# Editing a helical minibinder against a bacterial ABM domain

We begin with a helical minibinder of 94 residues, which the modelling cannot place on its target with any confidence. That target is a bacterial ABM domain-containing protein, possibly just one domain of it.

The target: MYAVFRETTYAPERPIQDAPEFVEFDRLHAGRPGYRGTVVTDVGDGRHLTMTLWATADDMHAAREALGPAIGKLLGPLMTAPSVLLGTGPVVVNDLLEAAAADGDIR

The starting binder: SELRRKIRELKELAREILEQTDDEEIAEAIEEFLDNADEFAEEVEAGDAAAFLRLMIRIANEVYDFAEDNDVSDDLDDLIKEFARKWYALLFGI

This is the structural model for those sequences.
């Protein structure tokens, strides 16, 4: 499993989860082969920290090639600064997905 | 800075595209990138790039759409796609 971390800044006047462009992008993103999930956290002033999980690094690279135009056309109009790639790498510990996969097994 | 380094790499690719293309449409888009790349980097570092970002996204979209819509030599197609991928990666953190 491979993770991508980025920071994207959107115009703060509207929550991105309510923007039709973001909803459509999220659908296309989740439809890519090897997609395993995304967490988007609003950390203030329009700044959002994003973690996306992929089955393999190859799946991540293929998605990057396929999604560039969709990002430019859908997310671009919402953005106020370029996204910053914070890092990529293999997932060495993932207790988050284990907890979610154990749905209804709250401890 | 990482941003300035990435801009420099993109400018080198842009110049290679200009050397290989006879197409006025792609040449104009690439020249517009070259004319604005340094100012774009300055505006990003100053934290006030929103309007300039839309210009640079439009240029990226035009370059990508050109490669999709036109028959060019394999070598030129590879350069344009590499430029577009790296430009999208810089703009969108992918």
């Amino acid at each position: 499993m491979y993770a991508v971390f980025r920071e994207t800044t959107y115009a703060p006047e509207r929550p991105i989860q309510d923007a039709p462009e973001f909803v459509e992008f999220d659908r296309l993103h989740a439809g890519r082969p090897g997609y395993r999930g995304t967490v988007v956290t609003d950390v203030g002033d329009g700044r959002h920290l994003t973690m996306t999980l992929w089955a393999t690094a190859d799946d991540m690279h293929a998605a990057r090639e396929a999604l560039g135009p969709a990002i430019g056309k859908l997310l671009g109009p919402l953005m106020t600064a370029p996204s910053v790639l914070l890092g990529t790498g293999p997932v060495v510990v993932n207790d988050l997905l284990e907890a979610a996969a154990a749905d209804g097994d709250i401890r | 800075s990482e941003l300035r380094r990435k801009i420099r790499e993109l400018k080198e690719l842009a110049r290679e595209i200009l050397e290989q293309t006879d197409d006025e449409e792609i040449a104009e888009a690439i020249e517009e990138f070259l004319d604005n790349a340094d100012e774009f980097a300055e505006e990003v570092e100053a934290g006030d790039a929103a309007a300039f970002l839309r210009l640079m996204i439009r240029i990226a979209n035009e370059v990508y759409d050109f490669a999709e819509d036109n028959d060019v030599s394999d070598d030129l197609d590879d350069l344009i796609k590499e430029f577009a991928r790296k430009w999208y990666a810089l703009l969108f953190g992918i």

Every structure and binding outcome you will meet is a computational estimate, and none has been measured. At each step we edit the current lead, the best design so far, and compare the result with it. Edits always refer to binder residues.

## Step 1: G93I

We start with G93I, and its predicted effect on binding is unfavorable. In the binder's C-terminal tail, a flexible glycine becomes a branched, hydrophobic residue. Neither version has a reliable placement, so contacts cannot tell us why.

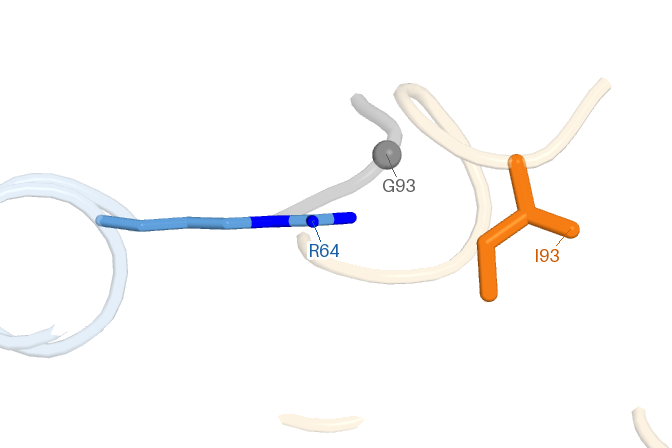
G93I near target R64, with the old binder laid onto the new pose, the old side chain in gray, the new one in orange and target residues in blue. Dashes in these pictures mark polar contacts in a single prediction; some don't hold up in repeat predictions, and the text doesn't count them.

## Step 2: A50F

Next comes A50F, where the predicted outcome is a loss of affinity. A large aromatic ring replaces a methyl group in helix 3. The binding mode stays uncertain, and we keep the alanine.

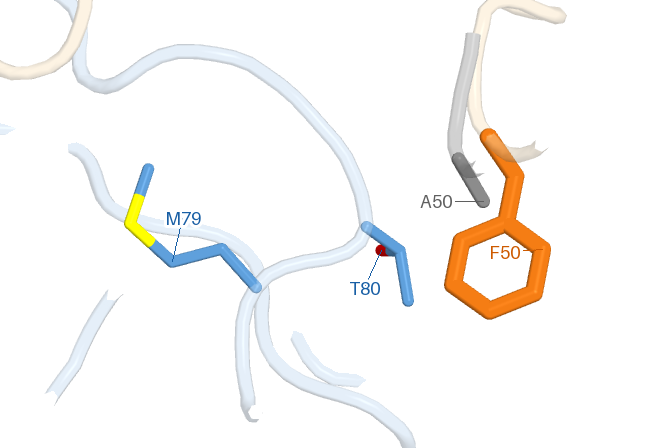
A50F with target M79 and T80.

## Step 3: I94Y

Here I94Y keeps predicted binding about steady. The binder's last residue gains a ring and a hydroxyl, but with no trustworthy pose on either side, the tie teaches us little. We stay with isoleucine.

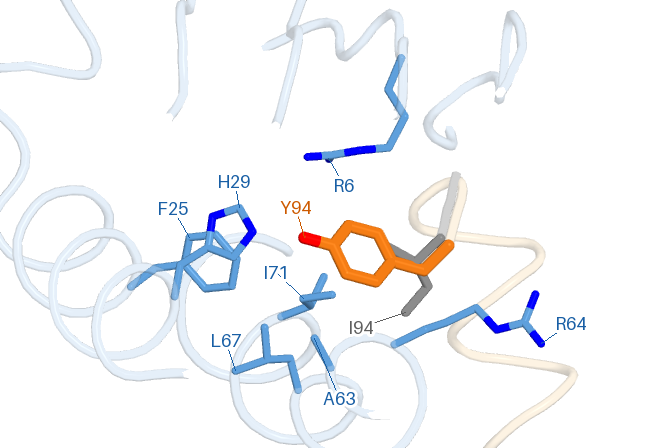
I94Y with target residues including R6, R64, L67 and I71.

## Step 4: F92L

Against this target, F92L makes for a worse predicted binder. This helix 4 position stays hydrophobic but loses its ring. The larger, flatter side chain may matter, although we have no dependable contacts to check that against.

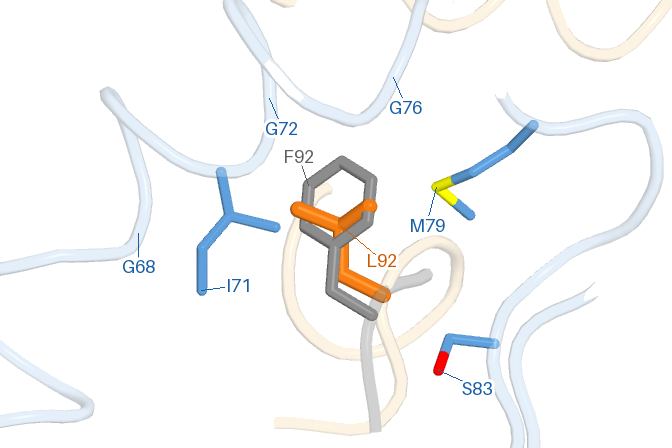
F92L with target residues including I71, G72 and M79.

## Step 5: Y88E and L90Y

The Y88E, L90Y double mutant is expected to bind less tightly than the current lead. Helix 4 trades an aromatic residue for an acid and gains a ring two positions along. The placement remains unresolved, and we cannot divide the loss between the edits.

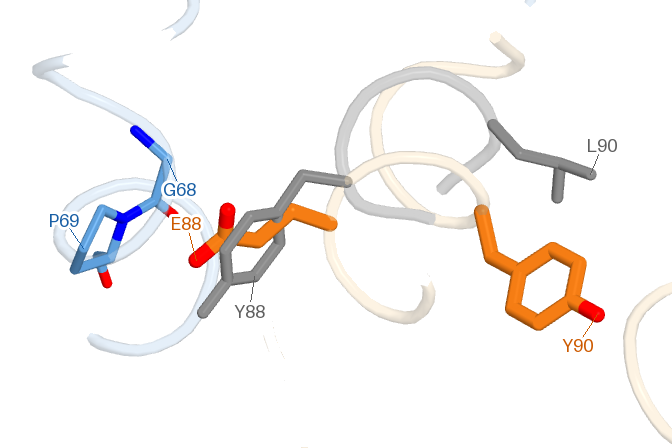
Y88E and L90Y with target G68 and P69.

## Step 6: L91V

For L91V, the computed effect on binding is unfavorable. Valine is shorter than leucine and generally less comfortable in a helix. Either could matter in helix 4, but without a credible pose these remain guesses.

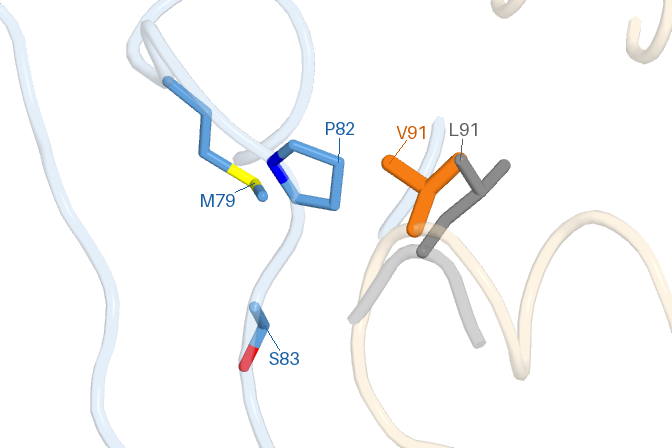
L91V with target M79, P82 and S83.

## Step 7: Y88T

Now take Y88T, for which the prediction is a loss of affinity. There is still no settled interface to inspect. Both designs lacking this tyrosine have fared worse, which suggests that its ring is useful. Our starting sequence remains the current lead.

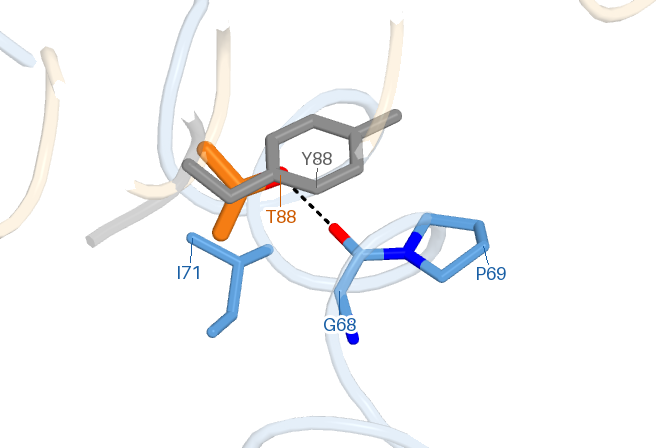
Y88T with target G68, P69 and I71.

## Step 8: A50E

Here A50E raises predicted binding. With alanine we had no reliable pose; with glutamate we have one, and E50 rests against T80 in a target loop. A long, flexible side chain with a polar tip may suit that threonine better than a methyl group or a rigid ring. We see no salt bridge, though, and this modest contact hardly explains the whole change. A50E joins the current lead.

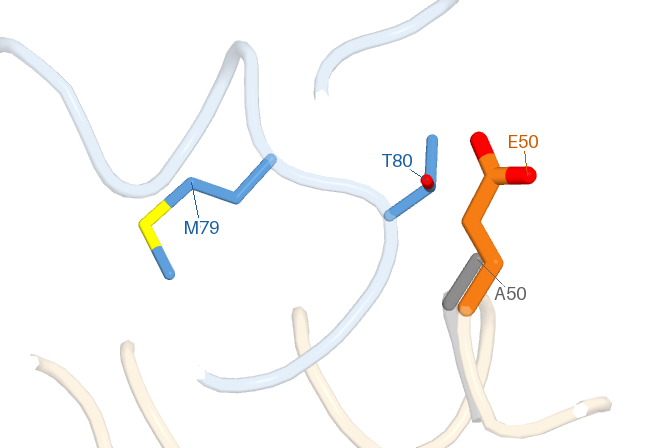
A50E with target M79 and T80.

## Step 9: E50D and F92L

Together, E50D and F92L make for a worse binder in the prediction. In the current lead, E50 meets target T80, while F92 lies against target I71, G72 and M79, a nonpolar patch well suited to a ring. With both side chains made smaller, the pose becomes uncertain again. F92L was already unfavorable alone, so we cannot judge aspartate separately. We keep neither edit.

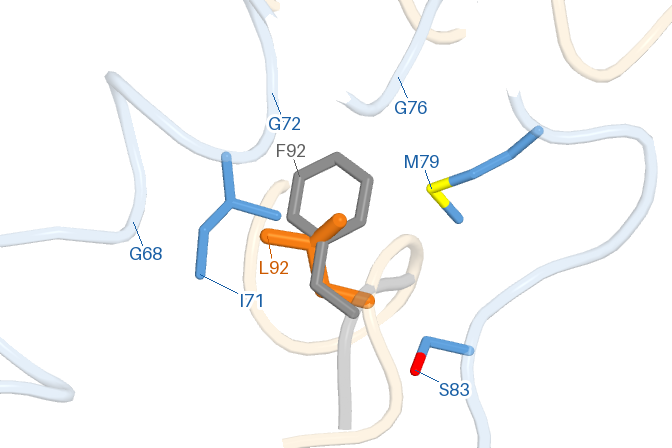
F92L with target residues including I71, G72 and M79.

## Step 10: I94L

The I94L mutant is predicted to bind far more tightly than the current lead. The isoleucine packed against R64 and I71 of the target helix. Leucine keeps the I71 contact, and its backbone now hydrogen-bonds to R64.

Notice that these side chains are isomers. Moving the branch one carbon outward plausibly lets the residue nestle against I71 while presenting its backbone to the arginine. We carry I94L forward alongside A50E.

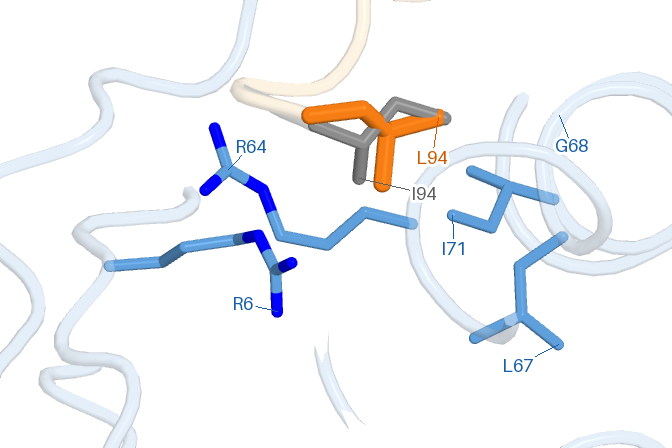
I94L with target residues including R64, L67 and I71.

## Step 11: L94F

With L94F, the predicted effect on binding is strongly unfavorable. Phenylalanine packs against target R64 and I71, and binder Y88 picks up a contact with target G72, but the backbone hydrogen bond to R64 disappears. The ring probably holds the terminus in a less useful position, so hydrophobicity alone seems insufficient.

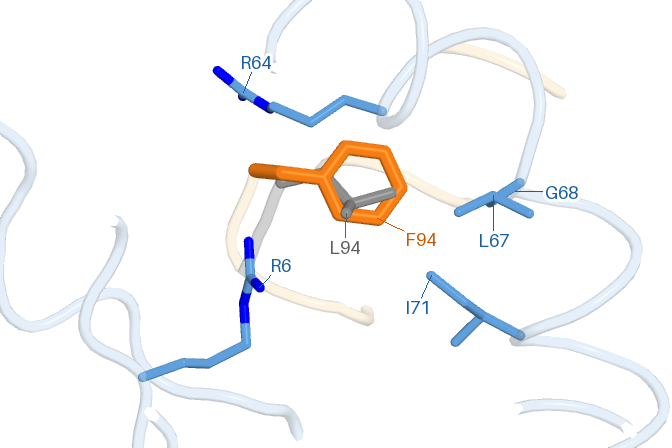
L94F with target residues including R64, L67 and I71.

## Step 12: L94A

We turn to L94A, and the predicted outcome is a large loss of affinity. Leucine's packing on target I71 and its hydrogen bond to R64 give way to an uncertain placement of the whole binder. Alanine has the same backbone atoms, so I infer that it takes a substantial side chain to hold them in place.

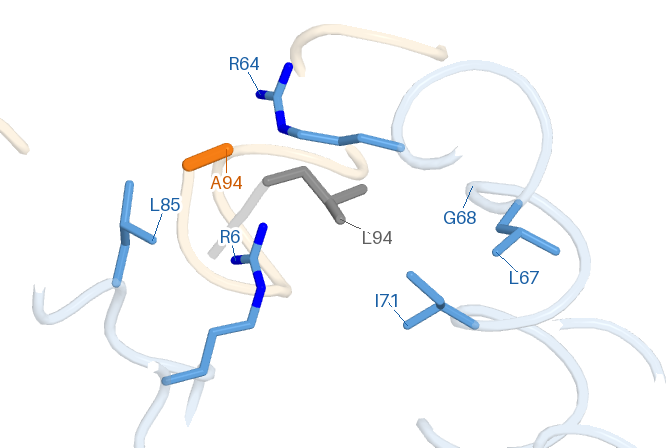
L94A with target residues including R64, I71 and L85.

## Step 13: L94E

Here L94E lowers predicted binding sharply. Glutamate forms salt bridges with target R6 and R64 and packs against R64 and L85, but gives up I71 and the backbone bond to R64.

Now watch its neighbors. Binder G93 exchanges its hydrogen bond to target R6 for one to the L85 backbone. Binder F92 leaves target G72 and M79 for R6, while binder Y88 gains contact with G72. The charge pairing appears to pull the tail out of a better arrangement, so leucine stays.

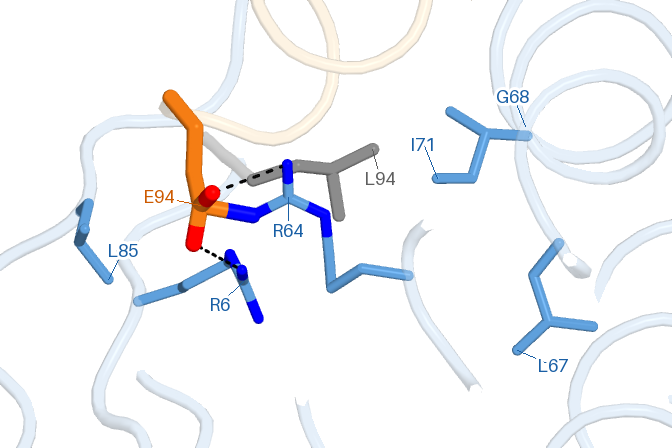
L94E with target residues including R6, R64, I71 and L85.

## Step 14: G93W

Against the target, G93W makes for a far worse predicted binder. The glycine's backbone hydrogen-bonds to R6 on a target strand, and with tryptophan we no longer have a dependable pose. Isoleucine also lost ground here, so this position may need glycine's small size or its backbone freedom.

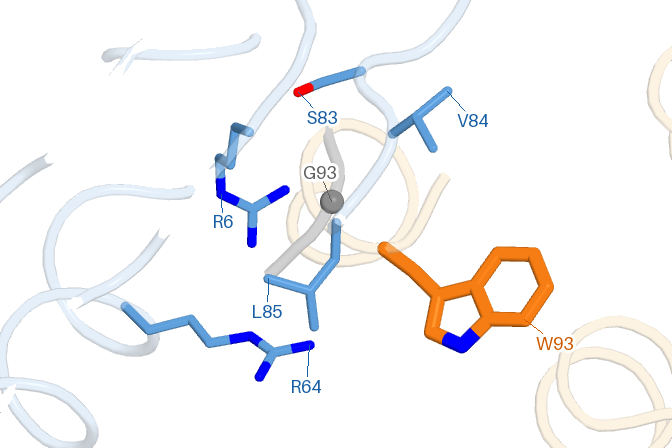
G93W with target residues including R6, R64 and L85.

## Step 15: R54H and Y64H

The R54H, Y64H double mutant is expected to bind more tightly than the current lead. Both edits lie in helix 3. Binder R54 packed against target P77 and hydrogen-bonded to the backbone of G76, P77 and M79. Histidine retains only the P77 packing and the M79 bond. At binder position 64, histidine rests on target P69, as tyrosine did.

Compact rings can sit well against prolines, but the contacts do not explain this gain, and neither edit can claim it alone. We carry both forward.

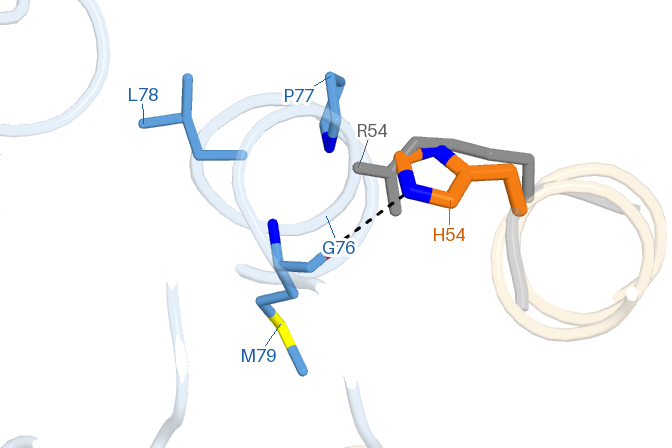
R54H with target G76, P77, L78 and M79.

## Step 16: A49S

For A49S, the computed effect on binding is essentially nil. This helix 3 alanine only grazes target P82, and serine just brushes T80, A81 and P82. The position seems too peripheral for a hydroxyl to matter, and we keep alanine.

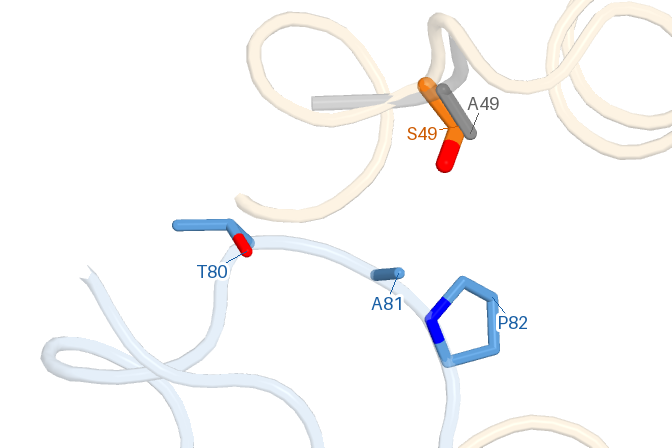
A49S with target T80, A81 and P82.

## Step 17: L53F and I57Y

For L53F with I57Y, the prediction is a large loss of affinity. Binder F53 touches the same target loop as the leucine did, M79 through P82. Binder I57 lay against target G72 and G76, whereas tyrosine keeps G76, loses G72 and reaches P77. Glycines let helices approach closely, so extra bulk may spoil the fit, though we cannot say which edit is responsible. We keep neither.

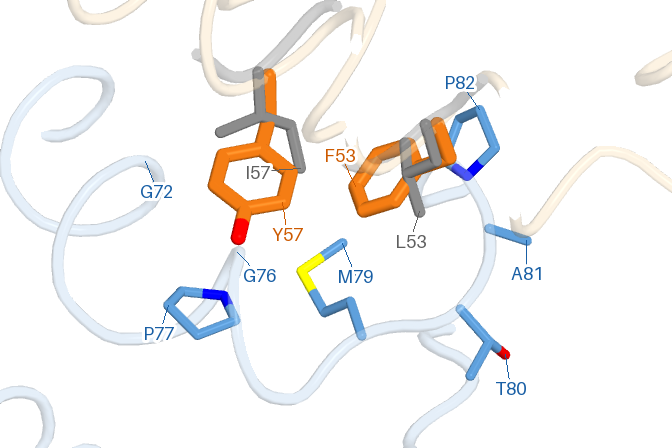
L53F and I57Y with target residues including G72, G76, P77, M79 and P82.

## What this target wants

Our best design comes from step 15 and carries A50E, R54H, Y64H and I94L. It has a confidently modelled interface and far better predicted binding than the start.

The final binder: SELRRKIRELKELAREILEQTDDEEIAEAIEEFLDNADEFAEEVEAGDAEAFLHLMIRIANEVHDFAEDNDVSDDLDDLIKEFARKWYALLFGL

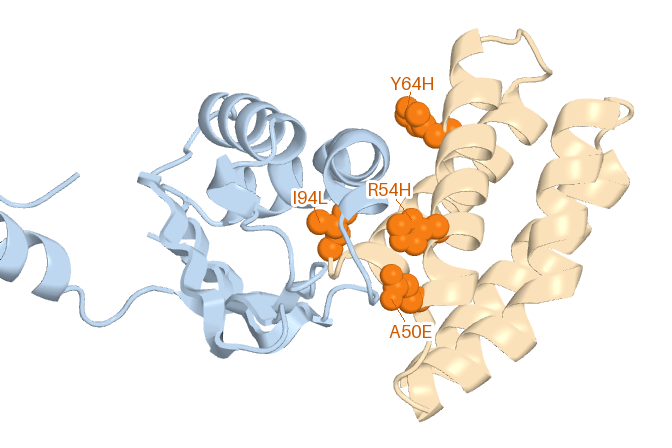
The whole final complex, with the target in pale blue, the binder in pale orange and side chains that differ from the start as orange spheres.

Along helix 3, the predictions favor glutamate at binder position 50 beside target T80, moderately sized aliphatics at 53 and 57, and histidines, tested only as a pair, at 54 and 64 against the target's prolines.

Some modelled contacts go untested. Binder F40 and V44 cover target P82, binder N61 hydrogen-bonds to the target G72 backbone, and binder D65 forms a salt bridge with target K73.

In helix 4, the predictions favor aromatics at 88, over target G68 and P69, and at 92, against target I71, G72 and M79. They prefer leucine at 91, whose backbone bonds to that of target S83. In the tail, they favor G93 and L94, whose backbones engage target R6 and R64 while the leucine packs on I71.

They argue against shrinking those helix 4 side chains, adding bulk at 93, putting a ring at 50, or enlarging 53 and 57 together. Above all, they favor leucine's shape at 94 over alanine, phenylalanine or an acid, however inviting the target's arginines look.